The target is an acyltransferase from Bacillota, possibly a single domain of the enzyme. The site is a short helical stretch and its flanking loops, where basic and hydrophobic side chains lie close together.

Target sequence: MRMKKFNTKTGKILYHSSLQLFGNWFLFHLPSRRIRKTVFRLFGGKIGRNSYFFRCCSFEWAARITIGKNCSIGGNCVLDGRGEIVIGDNVNISSFTQFITGSHELNDLNFIDIYKPIYIGNRVWIGTRSLILPGVRIGEGAVVAAGAVVTKDVDPFTVVGGVPAKYIKERSRDINYELLPVLPLH

Starting design, a 69-residue minibinder: MIDPDNGKLYEFSTEDISIYLFFDPDEDGYIILIFWKGLLIAILLNPDSVEIEVTDEDGTKSVKIDFNN

Backbone model:
């Protein structure tokens, strides 16, 4: 008796769709950063060297999420990739930050869903409990203060904060670090 | 053939089990993920060690064997 293999293109698509729902549960509960990263990669997510998720992160449509090298994604972050999320290199994202790519058109009579991409430049620093709204581009070297709600693009090497986030001050344009690998298992 | 799925080298699936092999460039090693009976069995193959982690609804148990320790 020969075992049936689930190797057809259609079968792989259905199986991966089921695993994506299941994978959010595993990413949330897995203690090992290496395994969390590998599960994210299994679901089509792209993530570079020395970049890791802390515990309790969740994602939607990982195949539309790209993360560069040397990034730290703090615990309890939400990455809704349905509108696409692209994060550059050497990005520090503090805990409880949400990237929300979905919304509705304000005056649409049918309340239809819209999705717009989020882009995060290199060496961006996002403070804890920040909310990044659909279609936002955060320029290289920018800083988002903790608790901010970012509704509009952020110029490179600027600091913004508040609800809604507003300009606070400039950041040095000499910022050119590479983040060191973070080794917490938490 | 290098799989564009970000380093996935091999996959095998039946109705009962799914197995995935990844290259892990961070450790210059390999990770095997096995989904079976509601478990995630992860085998981490490193230059100087092997680690096995098993995760279920109640948590994770692990063992690590170092070759030079």
């Amino acid at each position: 008796m020969r075992m049936k293999k689930f190797n057809t293109k259609t079968g792989k698509i259905l199986y991966h769709s089921s695993l994506q729902l299941f994978g959010n549960w595993f990413l949330f509960h897995l203690p090992s950063r290496r395994i969390r990263k590998t599960v994210f990669r299994l679901f089509g997510g792209k993530i570079g060297r020395n970049s890791y998720f802390f515990r309790c992160c969740s994602f939607e449509w990982a195949a539309r999420i790209t993360i560069g090298k040397n990034c730290s994604i703090g615990g309890n972050c939400v990455l809704d990739g349905r509108g696409e999320i692209v994060i550059g290199d050497n990005v520090n994202i503090s805990s409880f930050t949400q990237f929300i790519t979905g919304s509705h058109e304000l005056n649409d009579l049918n309340f239809i869903d819209i999705y717009k991409p989020i882009y995060i430049g290199n060496r961006v620093w996002i403070g804890t409990r920040s909310l990044i709204l659909p279609g936002v581009r955060i320029g290289e070297g920018a800083v988002v203060a903790a608790g901010a709600v970012v509704t509009k693009d952020v110029d490179p090497f600027t600091v913004v904060g508040g609800v809604p986030a507003k300009y606070i001050k400039e950041r040095s344009r000499d910022i050119n670090y590479e983040l060191l690998p973070v080794l917490p298992l938490h | 053939m290098i799989d564009p799925d970000n380093g996935k080298l091999y996959e095998f699936s039946t109705e009962d089990i799914s197995i995935y092999l990844f290259f892990d460039p961070d450790e210059d090693g390999y990770i095997i993920l096995i989904f079976w009976k509601g478990l995630l069995i992860a085998i981490l193959l490193n230059p100087d060690s092997v680690e096995i982690e098993v995760t279920d609804e109640d948590g994770t148990k692990s063992v690590k064997i170092d070759f030079n320790n």

Every structure and outcome here is computed, and none is measured. Mutations always belong to the binder, and each design is compared with the working design, the best so far.

## Design 1

Problem: Describe the change in predicted affinity resulting from N6E+I17K.

Solution: Predicted affinity falls. Binder loop residue N6 rests against target R41 and K46 and forms hydrogen bonds involving target R41 and G45. Glutamate keeps no steady contact, despite the positive charges nearby. Position 17 makes none in either form, so losing N6 is the likelier cause.

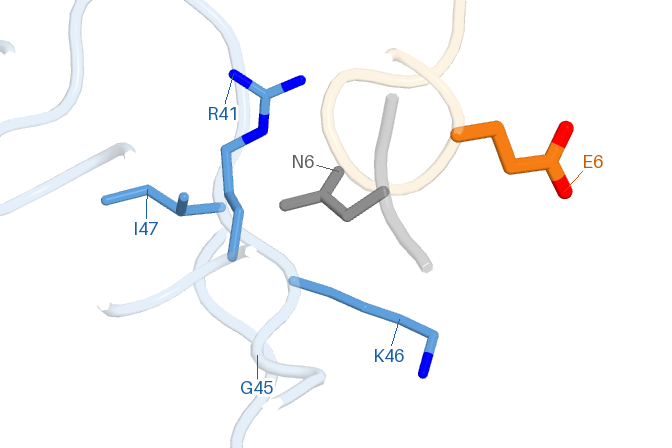
N6E beside target R41, G45, K46 and I47, with the old side chain gray, the new one orange and target residues blue. Each close-up shows one of several predicted models, with close polar atoms joined by dashes; only those that persist from model to model count as bonds in the text.

## Design 2

Problem: Identify the impact of F22Q+L33F on predicted binding strength.

Solution: Predicted strength drops sharply. Binder F22 lies against target T38, R41 and L42, and binder L33, on the next strand, meets target T38. The variant cannot be placed reliably. Losing an aromatic ring or crowding its neighbour could each be responsible.

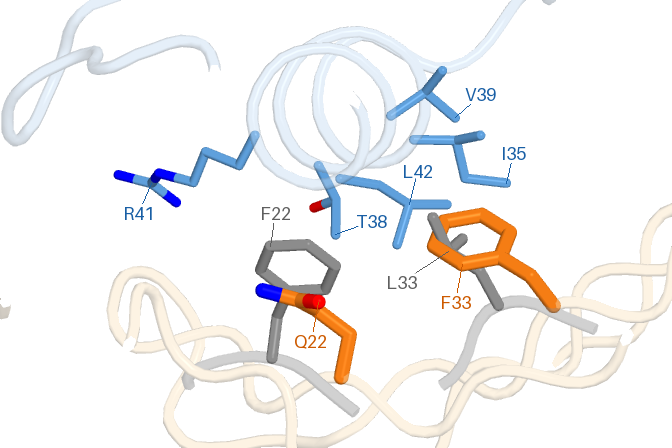
F22Q+L33F with target I35, T38, V39, R41 and L42.

## Design 3

Problem: My colleague thinks E11K+L33M is predicted to bind more poorly than the working design. Is that true?

Solution: Yes, predicted binding is weaker. The binder shifts, and its M33 reaches target V39 and L42 as well as T38. However, binder E11 loses its salt bridge to target K12, which lysine would tend to repel. The added packing apparently does not compensate.

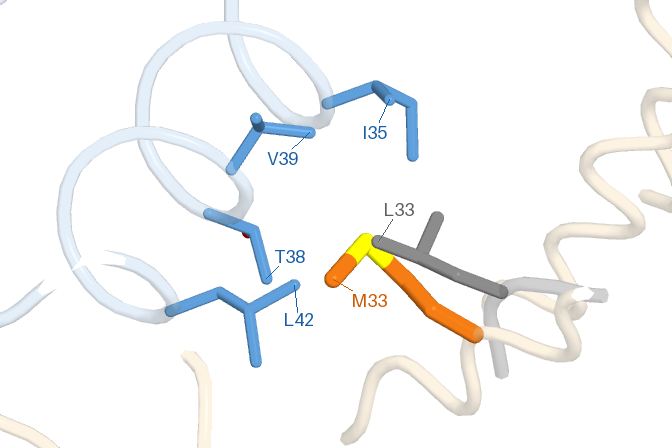
L33M with target I35, T38, V39 and L42.

## Design 4

Problem: How would predicted binding shift with E11Y+Y20I?

Solution: It would probably weaken greatly. The mutations remove the acid paired with target K12 and the ring resting on target L42. No reliable pose emerges, so their effects cannot be separated.

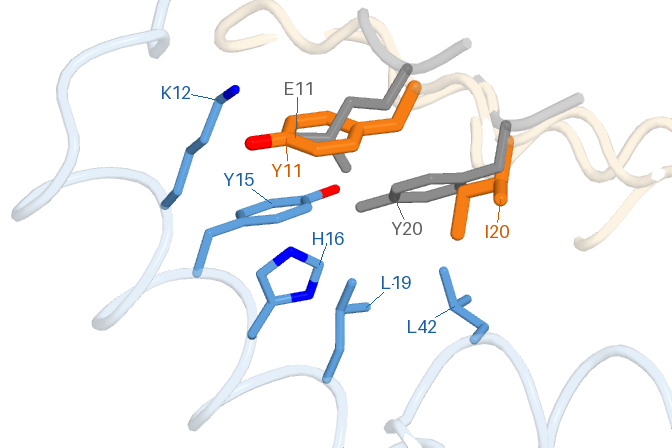
E11Y+Y20I laid onto the earlier design's pose, with target K12, Y15, H16, L19 and L42.

## Design 5

Problem: Describe what E53Y+T55I does to predicted affinity.

Solution: Predicted affinity rises. Both positions lie on the binder's fifth strand. Tyrosine keeps glutamate's contact with target I35 and adds P31, while isoleucine moves from threonine's partners, target F26 and L30, to L30 and P31. Greasier side chains plausibly suit this nonpolar patch. As the pose adjusts, binder E51 pairs with target R34, binder L33 reaches target V39, and binder N6 gains a hydrogen bond to the target R41 backbone. This becomes the working design.

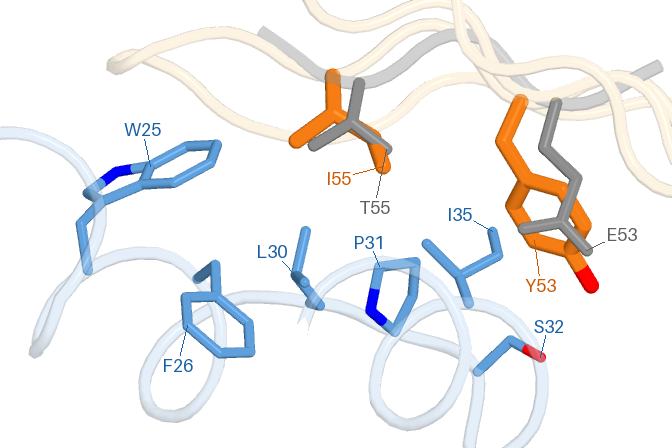
E53Y+T55I with target W25, F26, L30, P31, S32 and I35.

## Design 6

Problem: Identify the impact of E11P+T60S on predicted binding strength.

Solution: Predicted strength decreases greatly. Serine lacks threonine's methyl group and only grazes target P31. Binder position 11 is marginal before and after, but proline may distort its strand. The pose moves, undoing the gains just made by binder N6, L33 and E51.

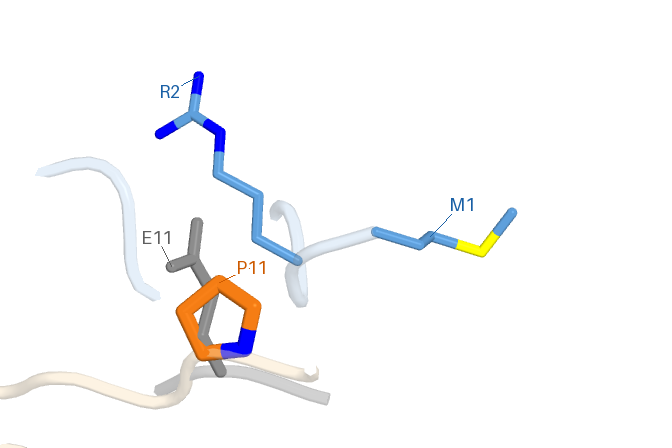
E11P with target M1 and R2, the old binder laid onto the new pose.

## Design 7

Problem: Is K8T+P25W predicted to bind more poorly, as my colleague suspects?

Solution: Yes, much more poorly. In the binder's loops, T8 merely brushes target L42, while W25 keeps proline's contacts with target R49 and adds R41. The binder shifts, its N6 loses some of its hold on target R41, and its L33 leaves target V39. The bulky ring may disrupt more than it adds.

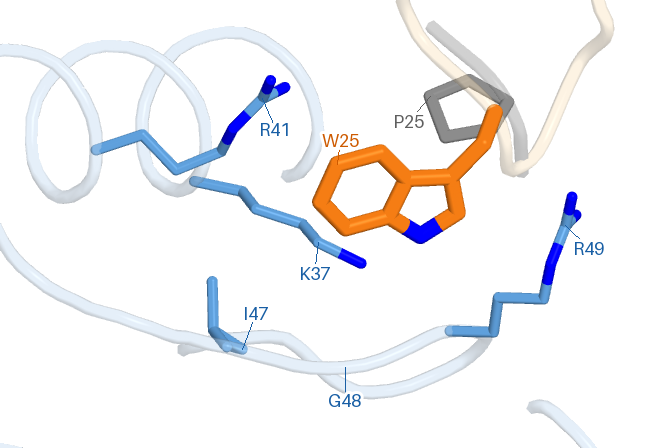
P25W with target K37, R41, I47, G48 and R49.

## Design 8

Problem: How would predicted binding shift with P25E+E27Y?

Solution: It would probably strengthen. The new loop residues keep their predecessors' partners, E25 against target R49 and Y27 against target R34, though position 25 loses a backbone hydrogen bond. In the shifted pose, binder D26 gains a salt bridge to target R49 and packs against R49 and N50. This may outweigh the polar links lost from binder F23 to target R41 and from binder D24 and N46 to target R34. Both mutations are carried forward.

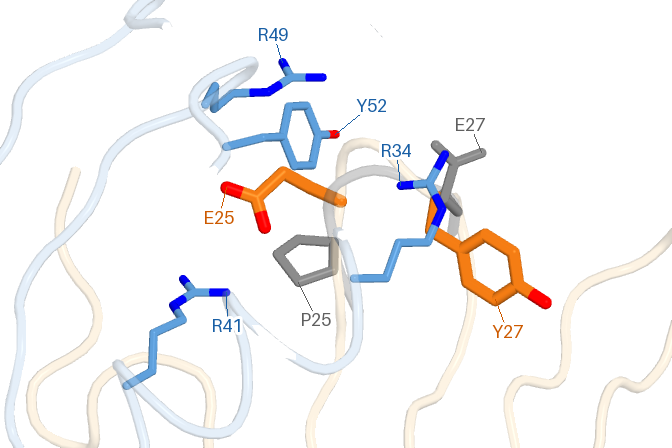
P25E+E27Y with target R34, R41, R49 and Y52.

## Design 9

Problem: Describe the change in predicted affinity resulting from N6Y+Y20W.

Solution: Predicted affinity falls steeply. Tyrosine at binder position 6 loses asparagine's hydrogen bonds to the backbone of target R41 and G45. Binder W20 still meets target L42, but binder F35 no longer does, perhaps displaced by the larger ring.

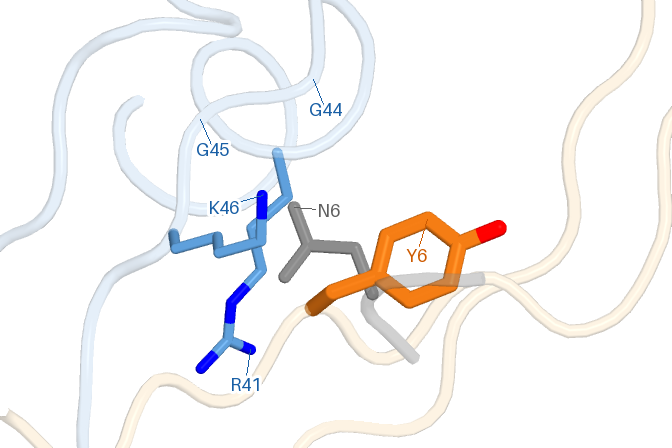
N6Y with target R41, G44, G45 and K46.

## Design 10

Problem: Identify the impact of E25L+E57R on predicted binding strength.

Solution: Predicted strength decreases greatly. Leucine hardly reaches target R49, where glutamate packed, and binder position 57 stays against target W25. The pose shifts and binder D24 regains its salt bridge to target R34. Removing two acids and adding an arginine may simply be unfavorable near so basic a site.

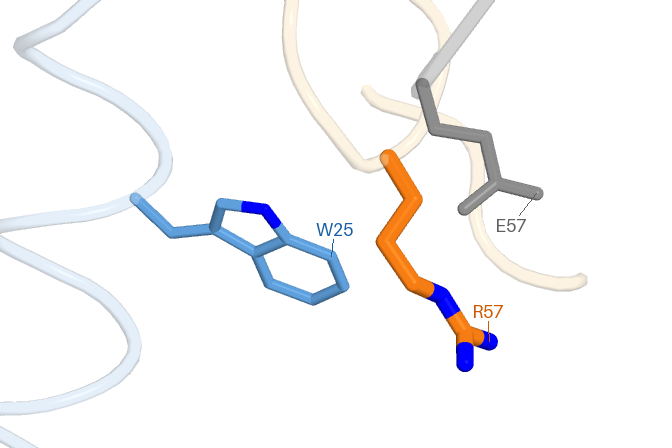
E57R with target W25.

## Design 11

Problem: My colleague expects N6Q+F23A to bind more poorly. Does the prediction agree?

Solution: No, it is predicted to bind more strongly. Glutamine keeps asparagine's amide with a longer reach. It hydrogen-bonds to target R41 and the I47 backbone, replacing the bond to G45, and packs against R41 and K46. Binder position 23 only skims target R41 in either form. The pose adjusts, adding salt bridges from binder D24 and E25 to target R34 and R41 respectively, and a hydrogen bond from binder D26 to target Y52. Either mutation could enable this, and both join the working design.

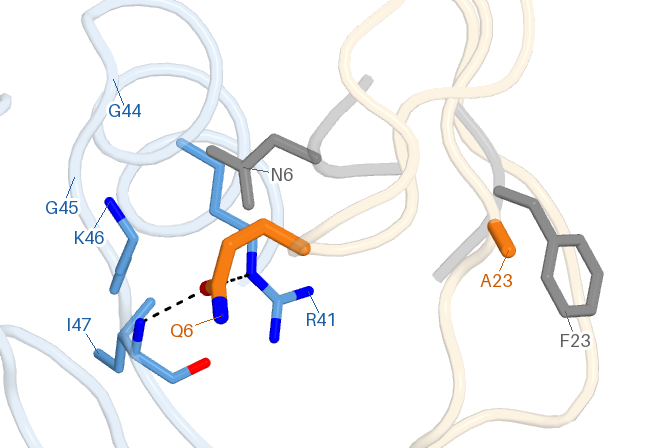
N6Q+F23A with target R41, G44, G45, K46 and I47.

## Design 12

Problem: How would predicted binding shift with T14S+I31V?

Solution: It would probably change little. Binder position 14 has no steady contact either way. The shorter valine keeps target T38 but loses R34. With the pose shifting, binder L44 leaves target I35 and binder I2 finds target K46, so losses and gains may cancel. The working design stays.

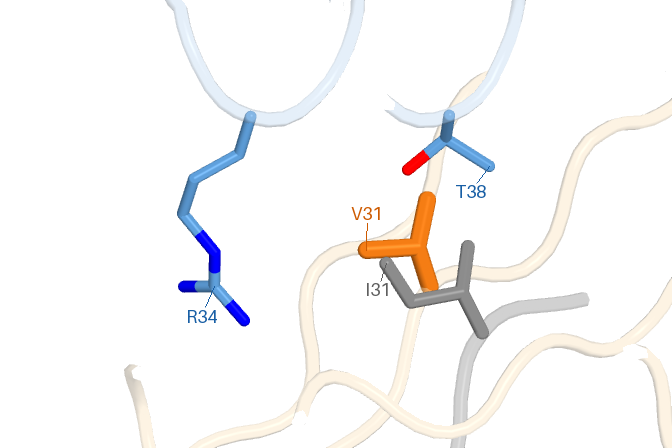
I31V with target R34 and T38.

## Design 13

Problem: Describe what E15P+F22E does to predicted affinity.

Solution: Predicted affinity falls steeply. Binder position 15 stays out of steady contact. E22 hydrogen-bonds to target T38 and pairs with R41, but gives up the ring's packing on R41 and L42. Binder E25 loses its own bridge to target R41, and binder Q6 its bond to target I47. As in Design 2, a polar residue seems a poor substitute for F22.

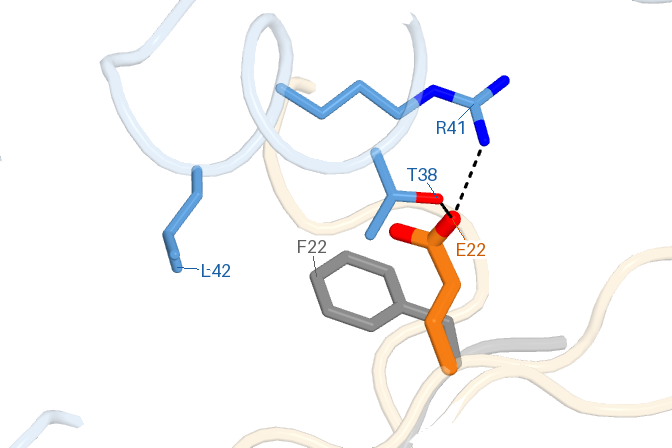
F22E with target T38, R41 and L42.

## Design 14

Problem: Identify the impact of Q6S+Y53R on predicted binding strength.

Solution: Predicted strength drops sharply, and no dependable pose remains. Serine is probably too short to bridge target R41 and I47, while arginine replaces the ring covering target P31 and I35 with a charge. Either could be costly.

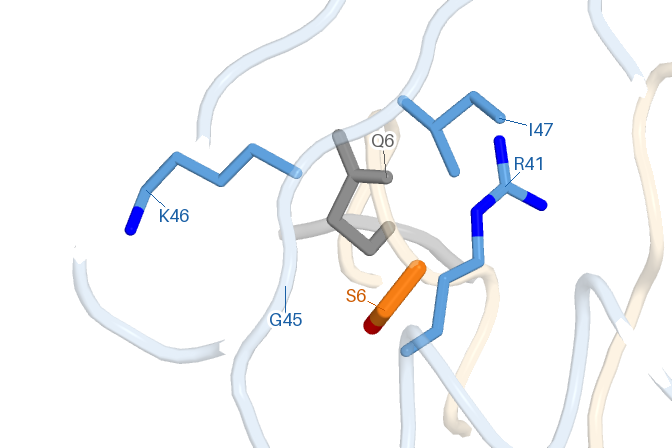
Q6S laid onto the earlier design's pose, with target R41, G45, K46 and I47.

## Design 15

Problem: Is my colleague right that E11D+E25Q is predicted to bind more poorly?

Solution: Yes, predicted binding weakens. Binder position 11 now has no steady contact in either form. Q25 hydrogen-bonds to target R49 but, being neutral, loses the salt bridge to R41. That loss probably matters, even though the shifted binder pairs its D3 with target K46.

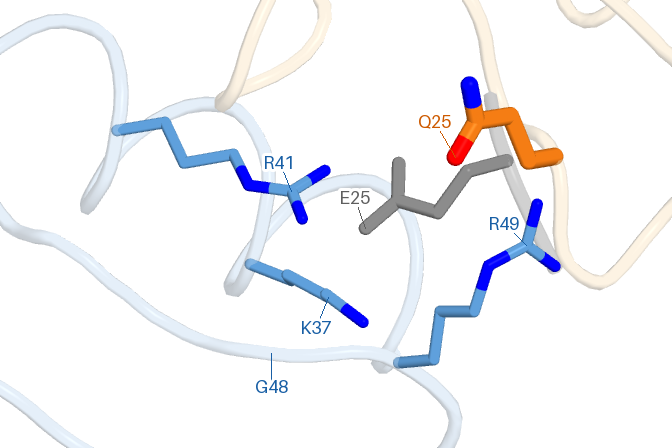
E25Q with target K37, R41, G48 and R49.

## Design 16

Problem: How would predicted binding shift with E11Q+E25P?

Solution: It would likely weaken. Binder position 11 again lacks a steady partner. The restored proline packs on target R49 but loses glutamate's backbone hydrogen bond there and its salt bridge to R41. Binder Q6 and A23 gain backbone hydrogen bonds to target R41, though Q6 loses its earlier bond to that residue. The missing charge is again a plausible cause.

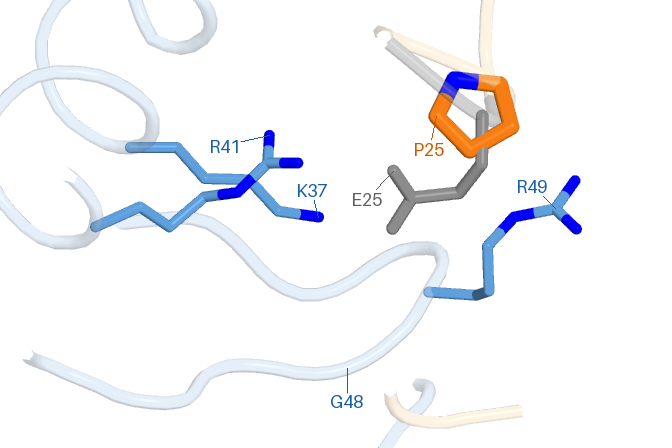
E25P with target K37, R41, G48 and R49.

## What the target favors

The best overall is Design 11, carrying N6Q+F23A+P25E+E27Y+E53Y+T55I. Its interface is modelled confidently, and its predicted binding is far better than the starting design's.

Final sequence: MIDPDQGKLYEFSTEDISIYLFADEDYDGYIILIFWKGLLIAILLNPDSVEIYVIDEDGTKSVKIDFNN

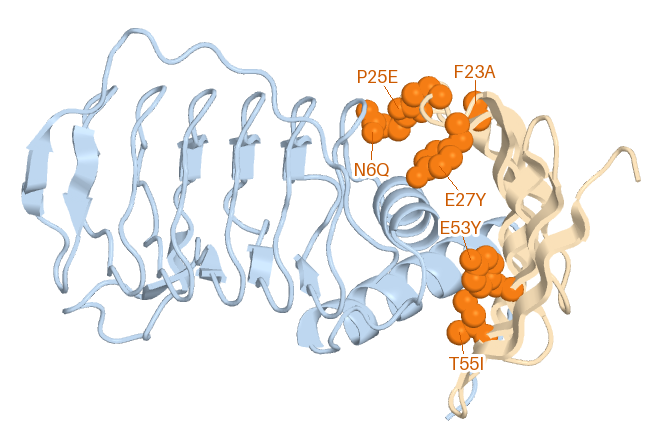
The final complex, with the target pale blue, the binder pale orange and side chains that differ from the start as orange spheres.

Mutations come in pairs throughout, so preferences at single positions are inferences. The predictions favor a hydrophobic binder face: Y20, F22, L33 and F35 over target T38, V39 and L42, and Y53 and I55 over target L30, P31 and I35. At binder position 31, valine appears to serve as well as isoleucine.

Around that face, they favor acids opposite the target's basic residues. Binder D24 and E51 meet target R34, binder E25 meets target R41, and binder D26 meets target K37 and R49. Binder Y27 also covers target R34, and an amide at binder position 6, preferably glutamine, ties into target R41 and the backbone beyond it.

The predictions argue against polar replacements for binder F22, arginine at 53, and acidic, aromatic or very short residues at 6. They also discourage giving up the acid at 25, or adding bulk that wins one contact while unsettling others.